# Minibinder variants against a short-chain dehydrogenase

The binder covered a largely hydrophobic helical surface of a short-chain dehydrogenase, rich in methionine and tryptophan, along with neighboring tyrosines and a glycine-rich loop. All structures and binding effects described here were predicted by computation, and none was measured.

Target sequence: MNYSSVLITGANSGLGFEAARQFAEKEGISRIILACRDKNRAEEALRQLEASTGKAIFEILLVDVGDVESCRQAVDNLDSPVDAIILNAGGGGGTTPTELTKDGVMFIFAINVLGHVQFTNHLIKKNKLSTGGSVMYVASFAARGAPEVGAGRPPIQKGSIEEWRSVVNGDKFAENKNYTDIYGSVKLMGALWTMSMAREHTDKRFITVDPGMARGTSGTVSLPWHQRWVMDSAMWVMQKLGKAHSVDVGAKRYVDVLLNSDEFKTGAWWGSKKGMTGALANQVDHWPEIIGSQSAQNNANTVINQFLTA

Starting binder: MNEPFTEDDFKKLLRLLFKFIDYFKNGDSKTGEDKVTQKDIDDFMILFYRFLFYIQDEYDINLQE

Backbone model:
Amino acid sequence: MNYSSVLITGANSGLGFEAARQFAEKEGISRIILACRDKNRAEEALRQLEASTGKAIFEILLVDVGDVESCRQAVDNLDSPVDAIILNAGGGGGTTPTELTKDGVMFIFAINVLGHVQFTNHLIKKNKLSTGGSVMYVASFAARGAPEVGAGRPPIQKGSIEEWRSVVNGDKFAENKNYTDIYGSVKLMGALWTMSMAREHTDKRFITVDPGMARGTSGTVSLPWHQRWVMDSAMWVMQKLGKAHSVDVGAKRYVDVLLNSDEFKTGAWWGSKKGMTGALANQVDHWPEIIGSQSAQNNANTVINQFLTA
Amino acid sequence: MNEPFTEDDFKKLLRLLFKFIDYFKNGDSKTGEDKVTQKDIDDFMILFYRFLFYIQDEYDINLQE
């Protein structure tokens, strides 16, 4: 598949913005859609991208990934099919990440998984993902654990229907809320959904990529100055130790994994072989019992779709 | 989770942070307990990761887009 058009959610800042810039420098890419929630931030990002690349190939699509109806409407507003989508938007879920939405899911789950699944399902239903087109889900090393830094695996036993439902609605974490476990479990479900979709849609490509530990996303600007200094300095040290990399290295993973489809085949999850930086490898080896379980993968897809039916 | 990251963890993180800043800016001329060790690296990575998630939870920011 030669890709000429790419849609990136959360493209107004950070990894999504840098990925858009790098895609613009690739031969054959002629259309980049910045799928963003905030119109003003999207327009500023578009201006910066046009200035830095010298190209007029960027478009804006307004979408709130935390709102499944907004995701459906955004697909309807898309004028023509795209060759690839990068499901990059998400985050920590705000001040109340575990508060349930009207759909009965934790807010953190809505913005990292549910909205993206709705967008993808509707995109395919409306034939707005090209034949042979790609869907890339952006996961995290937190989803498979990083024992090198003392971060355990998400607390998933089997990936049964009941277990996944308890992740989605927050019941699994009710007695011991732990942000790492919550975020990792949420991202794991997205990655497993992606693998299930690869088997369901053999005419498409579904891949997962971890950006690794990226320094320079500008996420620290809202912190009190002393905590900002500590976080920025610690990230600098992590990069010097080879345990973090710059945002451009993280975003390059999106570009490389998408554009090298012979190497990075459908149904796999690509991330650091060890830790949070370095060469890419299939992540199944980190946790074969869950990541390699077709039952766990299919159950995640089934449960997610149960929260989309109204 | 907020529970794993204590005031003592933060103090140790700061001590290690200054040790690494000195090491990377001024080179490894230290001996004894001022020398950067593998344990220092391991402890720093663990404490930094815990601090990262504490900050993301405390201030509603995403440092891992």

The 65-residue binder had two helices and a C-terminal tail. Below, residues numbered up to 65 belong to the binder, and higher numbers to the target. Each mutant was made from, and compared with, the best design so far.

## E3R, K25L and Q56N

Glu3 in the N-terminal loop and Lys25 in helix 1 had no lasting target contact, while Gln56 in helix 2 grazed target Tyr179. With these replacements applied, predicted binding was reduced, and the starting design was kept.

Asn56 brushed target Gly92 and Gly94 instead, and Arg3 and Leu25 found no steady partner. Binder Tyr59 lost its hydrogen bond to target Gln227, a possible cost, although Gln64 gained one elsewhere.

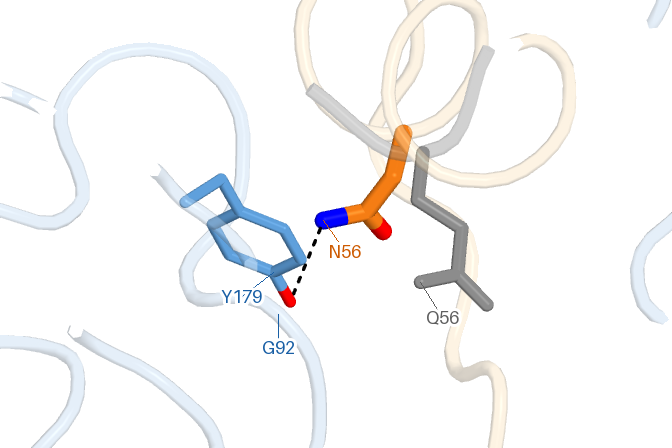
Q56N beside target Gly92 and Tyr179, with the old side chain gray, the new one orange and target residues blue. Each close-up shows one of several predicted models, with close polar atoms joined by dashes; the text follows the consensus of the predictions, so the two can differ.

## I46K and F53M

In helix 2, Ile46 rested on target Val149, and Phe53 on Tyr179 and Thr180. This form of the binder was predicted to grip the target about as tightly, and was not carried forward.

Lys46 still lay against Val149, and Met53 kept Tyr179 but not Thr180. The long nonpolar stretches of both side chains probably made adequate substitutes.

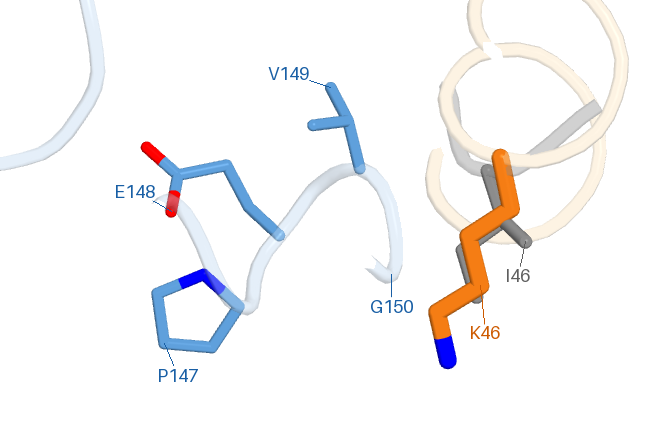
I46K with target Pro147, Glu148, Val149 and Gly150.

## M1L and F48W

The N-terminal Met1 skimmed target Asn176 and Asn178, and Phe48 in helix 2 sat among Met231, Ala234, Met235 and Met238. With these replacements, the modelled binder appeared to bind less tightly, so both were dropped.

Leu1 reached target Ala151 and Thr180. Trp48 had the same partners as phenylalanine, so its larger ring may have added bulk without benefit.

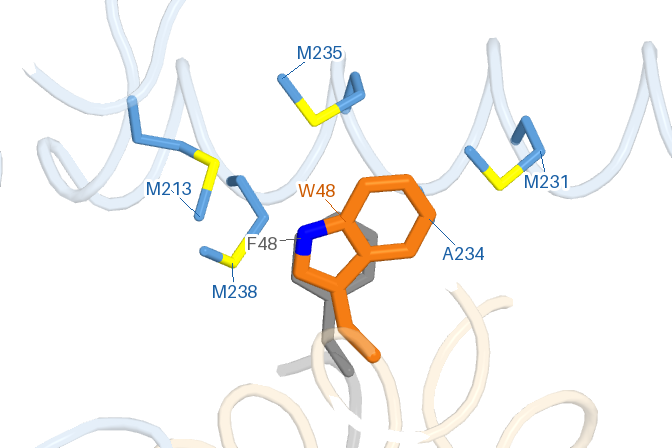
F48W among target Met213, Met231, Ala234, Met235 and Met238.

## K25W and M45V

Lys25 had no stable partner on the target, whereas Met45 in helix 2 touched Val149, Met238 and Lys243. In predicted binding, this mutant represented little change from the best design so far, which stayed in place.

Trp25 did not engage the target either. Val45 retained methionine's partners, suggesting that a shorter hydrophobic side chain sufficed.

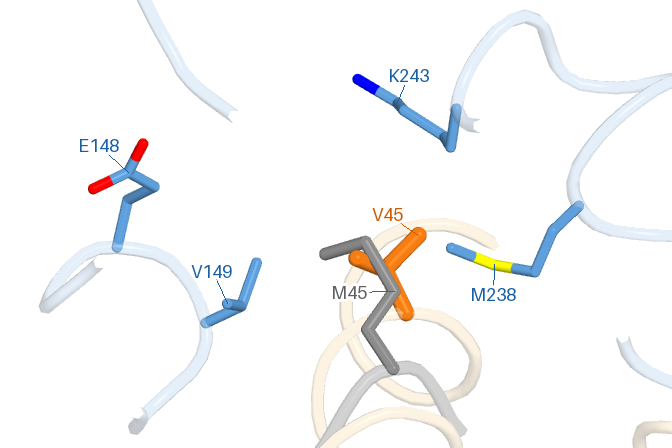
M45V with target Glu148, Val149, Met238 and Lys243.

## M1H and F24Q

Met1 made only glancing contact, while Phe24 in helix 1 lay against target Trp236, Lys240 and Leu241. Introduced into the binder, the pair gave a predicted affinity that was severely compromised, and it was discarded.

The mutant could not be placed reliably on the target, leaving its contacts unknown. Putting polar glutamine against a hydrophobic patch was a plausible cause, though His1 may have contributed.

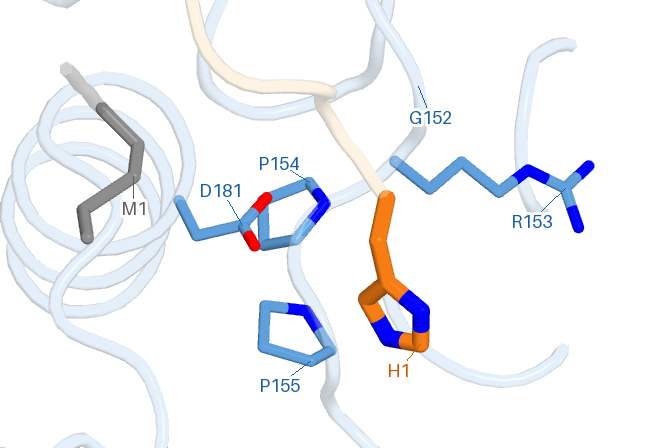
M1H near target Gly152, Arg153, Pro154, Pro155 and Asp181, with the old binder overlaid on the new pose.

## P4N and E65I

Pro4 in the N-terminal loop made no persistent contact, and Glu65, ending the tail, lightly touched target residues including Val138, Pro211 and Tyr254. When these replacements were introduced, the prediction was much tighter binding. This mutant became the best design so far.

The binder shifted position. The Ile65 backbone hydrogen-bonded to target Ser140, and Asn4 grazed Lys177. Binder Phe51, Leu52 and Phe53 gained target Gln227, Met235 and Tyr183, respectively. Removing a charged side chain from mostly nonpolar surroundings may have let the tail settle, but neither replacement was tested alone.

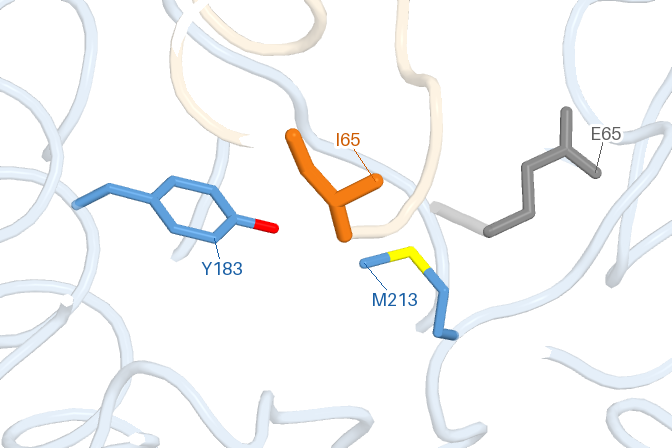
E65I with target Tyr183 and Met213, the old binder overlaid on the new pose.

## M1T, F10Y and F48W

Met1 now brushed target Gln227, Phe10 in helix 1 leaned on Val230, and Phe48 met Ala234, Met235 and Met238. With these replacements applied, computed binding was reduced, and none was kept.

Thr1 had no steady contact, and Tyr10 only skimmed target Gln227 and Val230, perhaps because its hydroxyl suited that spot poorly. Trp48 added Met231, yet again belonged to a mutant that fared worse.

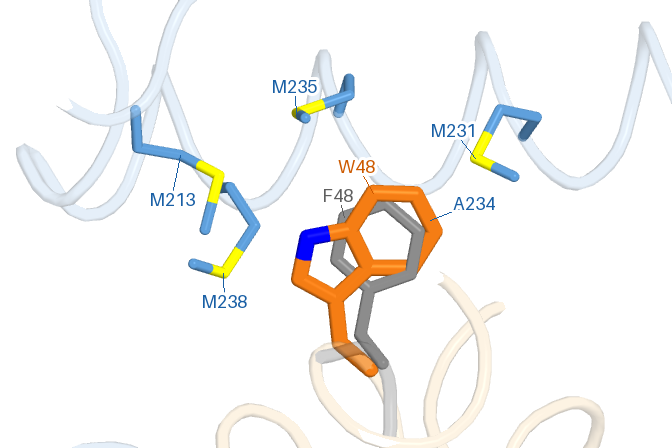
F48W against target Met213, Met231, Ala234, Met235 and Met238.

## I21F and L63F

Ile21 in helix 1 touched target Trp229. In the tail, Leu63 lay on target Ser218, and its backbone hydrogen-bonded to Thr217. With both phenylalanines, the binder appeared to bind less tightly in the prediction, and the mutant was set aside.

Phe21 added target Ser233 and Trp236, but Phe63 moved to Thr220 and Met231 without the backbone bond. Binder Gln64 also lost a hydrogen bond, suggesting that the bulkier ring had unseated the tail.

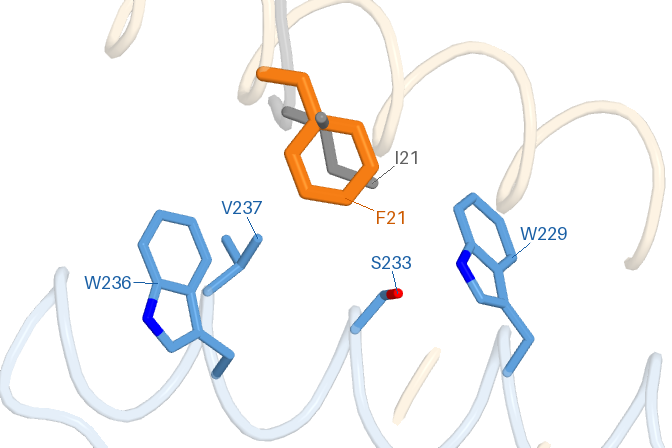
I21F with target Trp229, Ser233, Trp236 and Val237.

## I46M, Y49W and I61M

Ile46 contacted target Val149 and Gly150, and Tyr49, a helical turn along, nestled among Phe141, Val149, Thr180 and Met213. The tail's Ile61 touched target Val221. Together, the replacements gave a compromised predicted affinity and were not retained.

Trp49 kept its partners and hydrogen-bonded to Thr180, but Met46 hardly reached Val149, and Met61 moved to Gly219, Thr220 and Leu223. Binder Phe51, Leu52 and Phe53 lost their recently gained contacts, which may have outweighed the new bond.

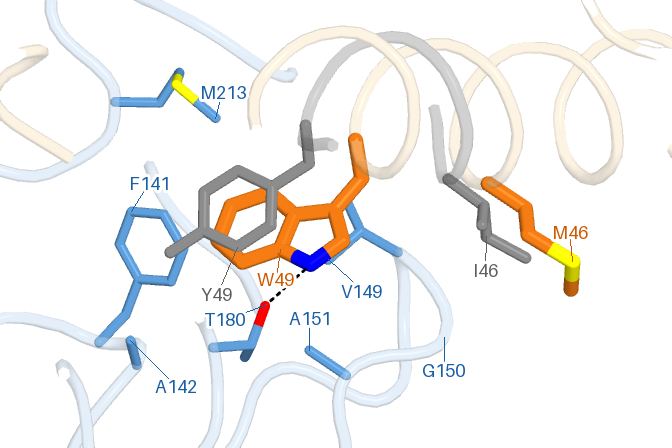
Y49W and I46M with target Phe141, Val149, Gly150, Thr180 and Met213.

## F53M and D57F

Phe53 rested on target Thr180 and Tyr183, while Asp57, late in helix 2, only brushed Gly92, Gly94, Thr95 and Tyr179. In predicted binding, this mutant improved on the best design so far and took its place.

Phe57 fitted among target Gly92, Pro97, Ile108, Tyr179, Ile182 and Tyr183, with a backbone-to-backbone hydrogen bond to Gly94. Met53 added Tyr179, to which binder Asn2 and Asn4 also formed hydrogen bonds. Filling a hydrophobic pocket with a ring was the likely benefit, although D57F was never isolated.

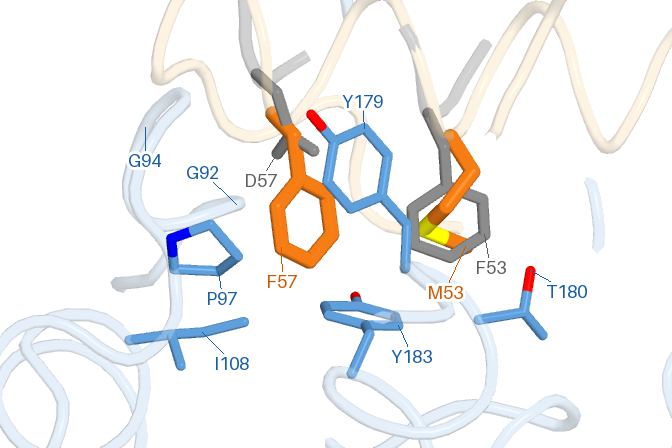
D57F and F53M with target Gly92, Gly94, Pro97, Ile108, Tyr179, Thr180 and Tyr183.

## F44L, F51W and F57Y

Along helix 2, Phe44 covered target Ala234, Val237 and Met238, Phe51 covered Gln227, Val230 and Met231, and Phe57 occupied its pocket. Introduced into the binder, the replacements lowered the expected affinity, so the phenylalanines stayed.

Leu44 made only light contact, and Trp51 gained no partners. Tyr57 hydrogen-bonded to the target Thr96 backbone but lost Ile108, Ile182, Tyr183 and the Gly94 bond. Its hydroxyl may have drawn the ring out of the pocket.

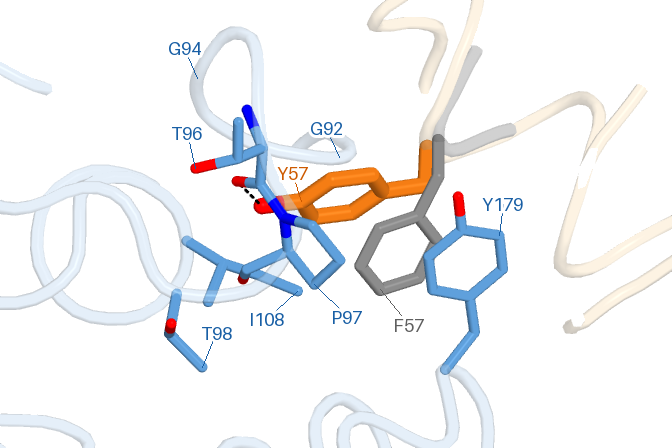
F57Y with target Gly92, Gly94, Thr96, Pro97, Ile108 and Tyr179.

## F44M, Y54L and F57V

Phe44 lay on the target helix and Phe57 in its pocket, while Tyr54 in helix 2 grazed target Tyr179 and Gln227. When these replacements were introduced, the prediction was looser binding, and they were dropped.

Met44 lost target Met238, Leu54 had no lasting contact, and Val57 kept only Tyr179. Valine was probably too short to fill the pocket. Hydrogen bonds from binder Asn2 and Asn4 also disappeared.

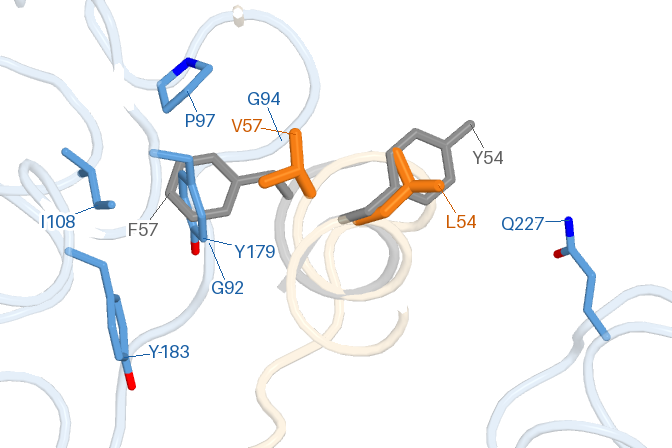
F57V and Y54L with target Gly92, Pro97, Ile108, Tyr179, Tyr183 and Gln227.

## I21H, F44Y and F57T

Ile21 touched target Trp229, Phe44 covered Ala234, Val237 and Met238, and Phe57 filled the pocket beside Ile108. With these more polar residues in place, modelled binding was reduced, and the best design so far stood.

His21 hydrogen-bonded to target Ser233, and Tyr44 to the Ala234 backbone. Thr57, like valine, reached only Tyr179, and the Asn2 and Asn4 bonds were again lost. The new bonds apparently could not offset these losses.

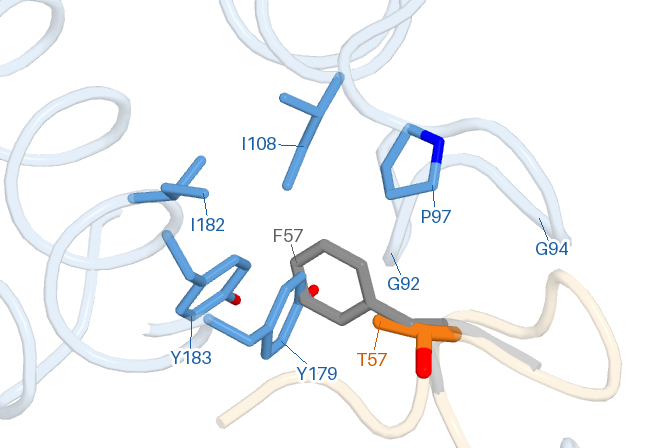
F57T with target Gly92, Gly94, Pro97, Ile108, Tyr179, Ile182 and Tyr183.

## F18M, F20L and D60N

In helix 1, Phe18 lay on target Trp229, and Phe20 on Val237 and Leu241. The tail's Asp60 skimmed target Gly92 to Gly94, Phe107 and Ile111. This form of the binder was predicted to grip the target more tightly, and became the best design so far.

Met18 kept Trp229, Leu20 kept Val237, and Asn60 made the same light contacts. Binder Phe44 picked up Leu241, and Leu13 reached Val230. Removing a charge near nonpolar residues may have helped, but the contacts did not clearly explain the gain.

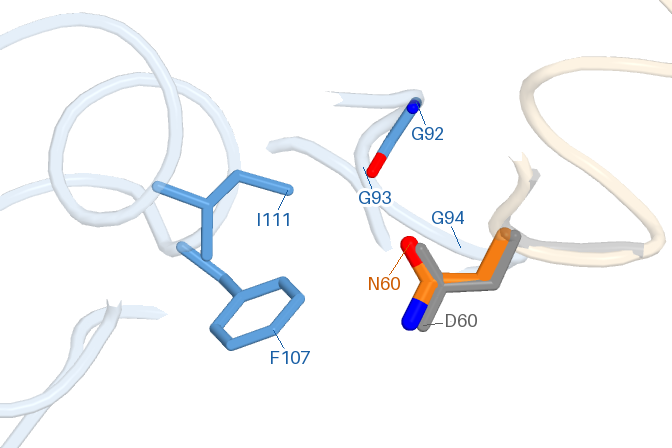
D60N with target Gly92, Gly93, Gly94, Phe107 and Ile111.

## P4N, F18M, F20L, F53M, D57F, D60N and E65I together

The best design overall carried these replacements. Its interface was modelled with confidence, and its predicted binding was far better than that of the start.

Final sequence: MNENFTEDDFKKLLRLLMKLIDYFKNGDSKTGEDKVTQKDIDDFMILFYRFLMYIQFEYNINLQI

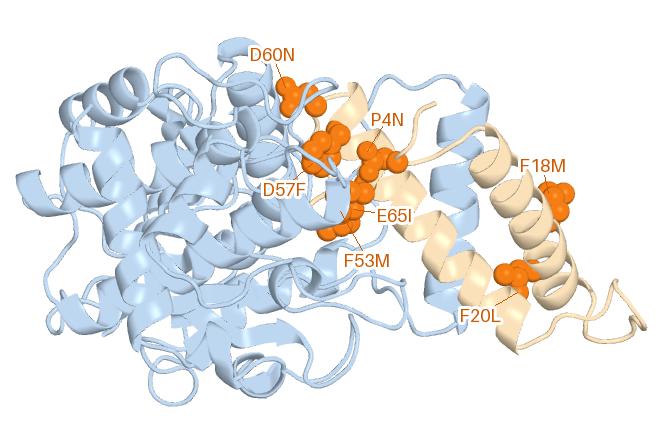
The final complex, with the target pale blue, the binder pale orange and side chains that differ from the start as orange spheres.

## What the target wanted from a binder

The predictions favored a hydrophobic face against the target helix spanning Trp229 to Leu241, carried by binder Leu17, Ile21, Phe24, Phe44, Phe48, Phe51 and Leu52, with Tyr49 nearby on target Phe141 and Met213. They also favored phenylalanine at binder position 57, uncharged side chains at 60 and 65, and a tail held by backbone hydrogen bonds from Ile61, Leu63 and Ile65. Positions 45, 46 and 53 appeared more tolerant.

Mutants with glutamine at 24, tryptophan at 48, phenylalanine at 63, or tyrosine, valine or threonine at 57 were disfavored, though each carried other replacements too. Overall, the predictions argued against enlarging side chains that already fitted, or trading hydrophobic packing for an extra hydrogen bond.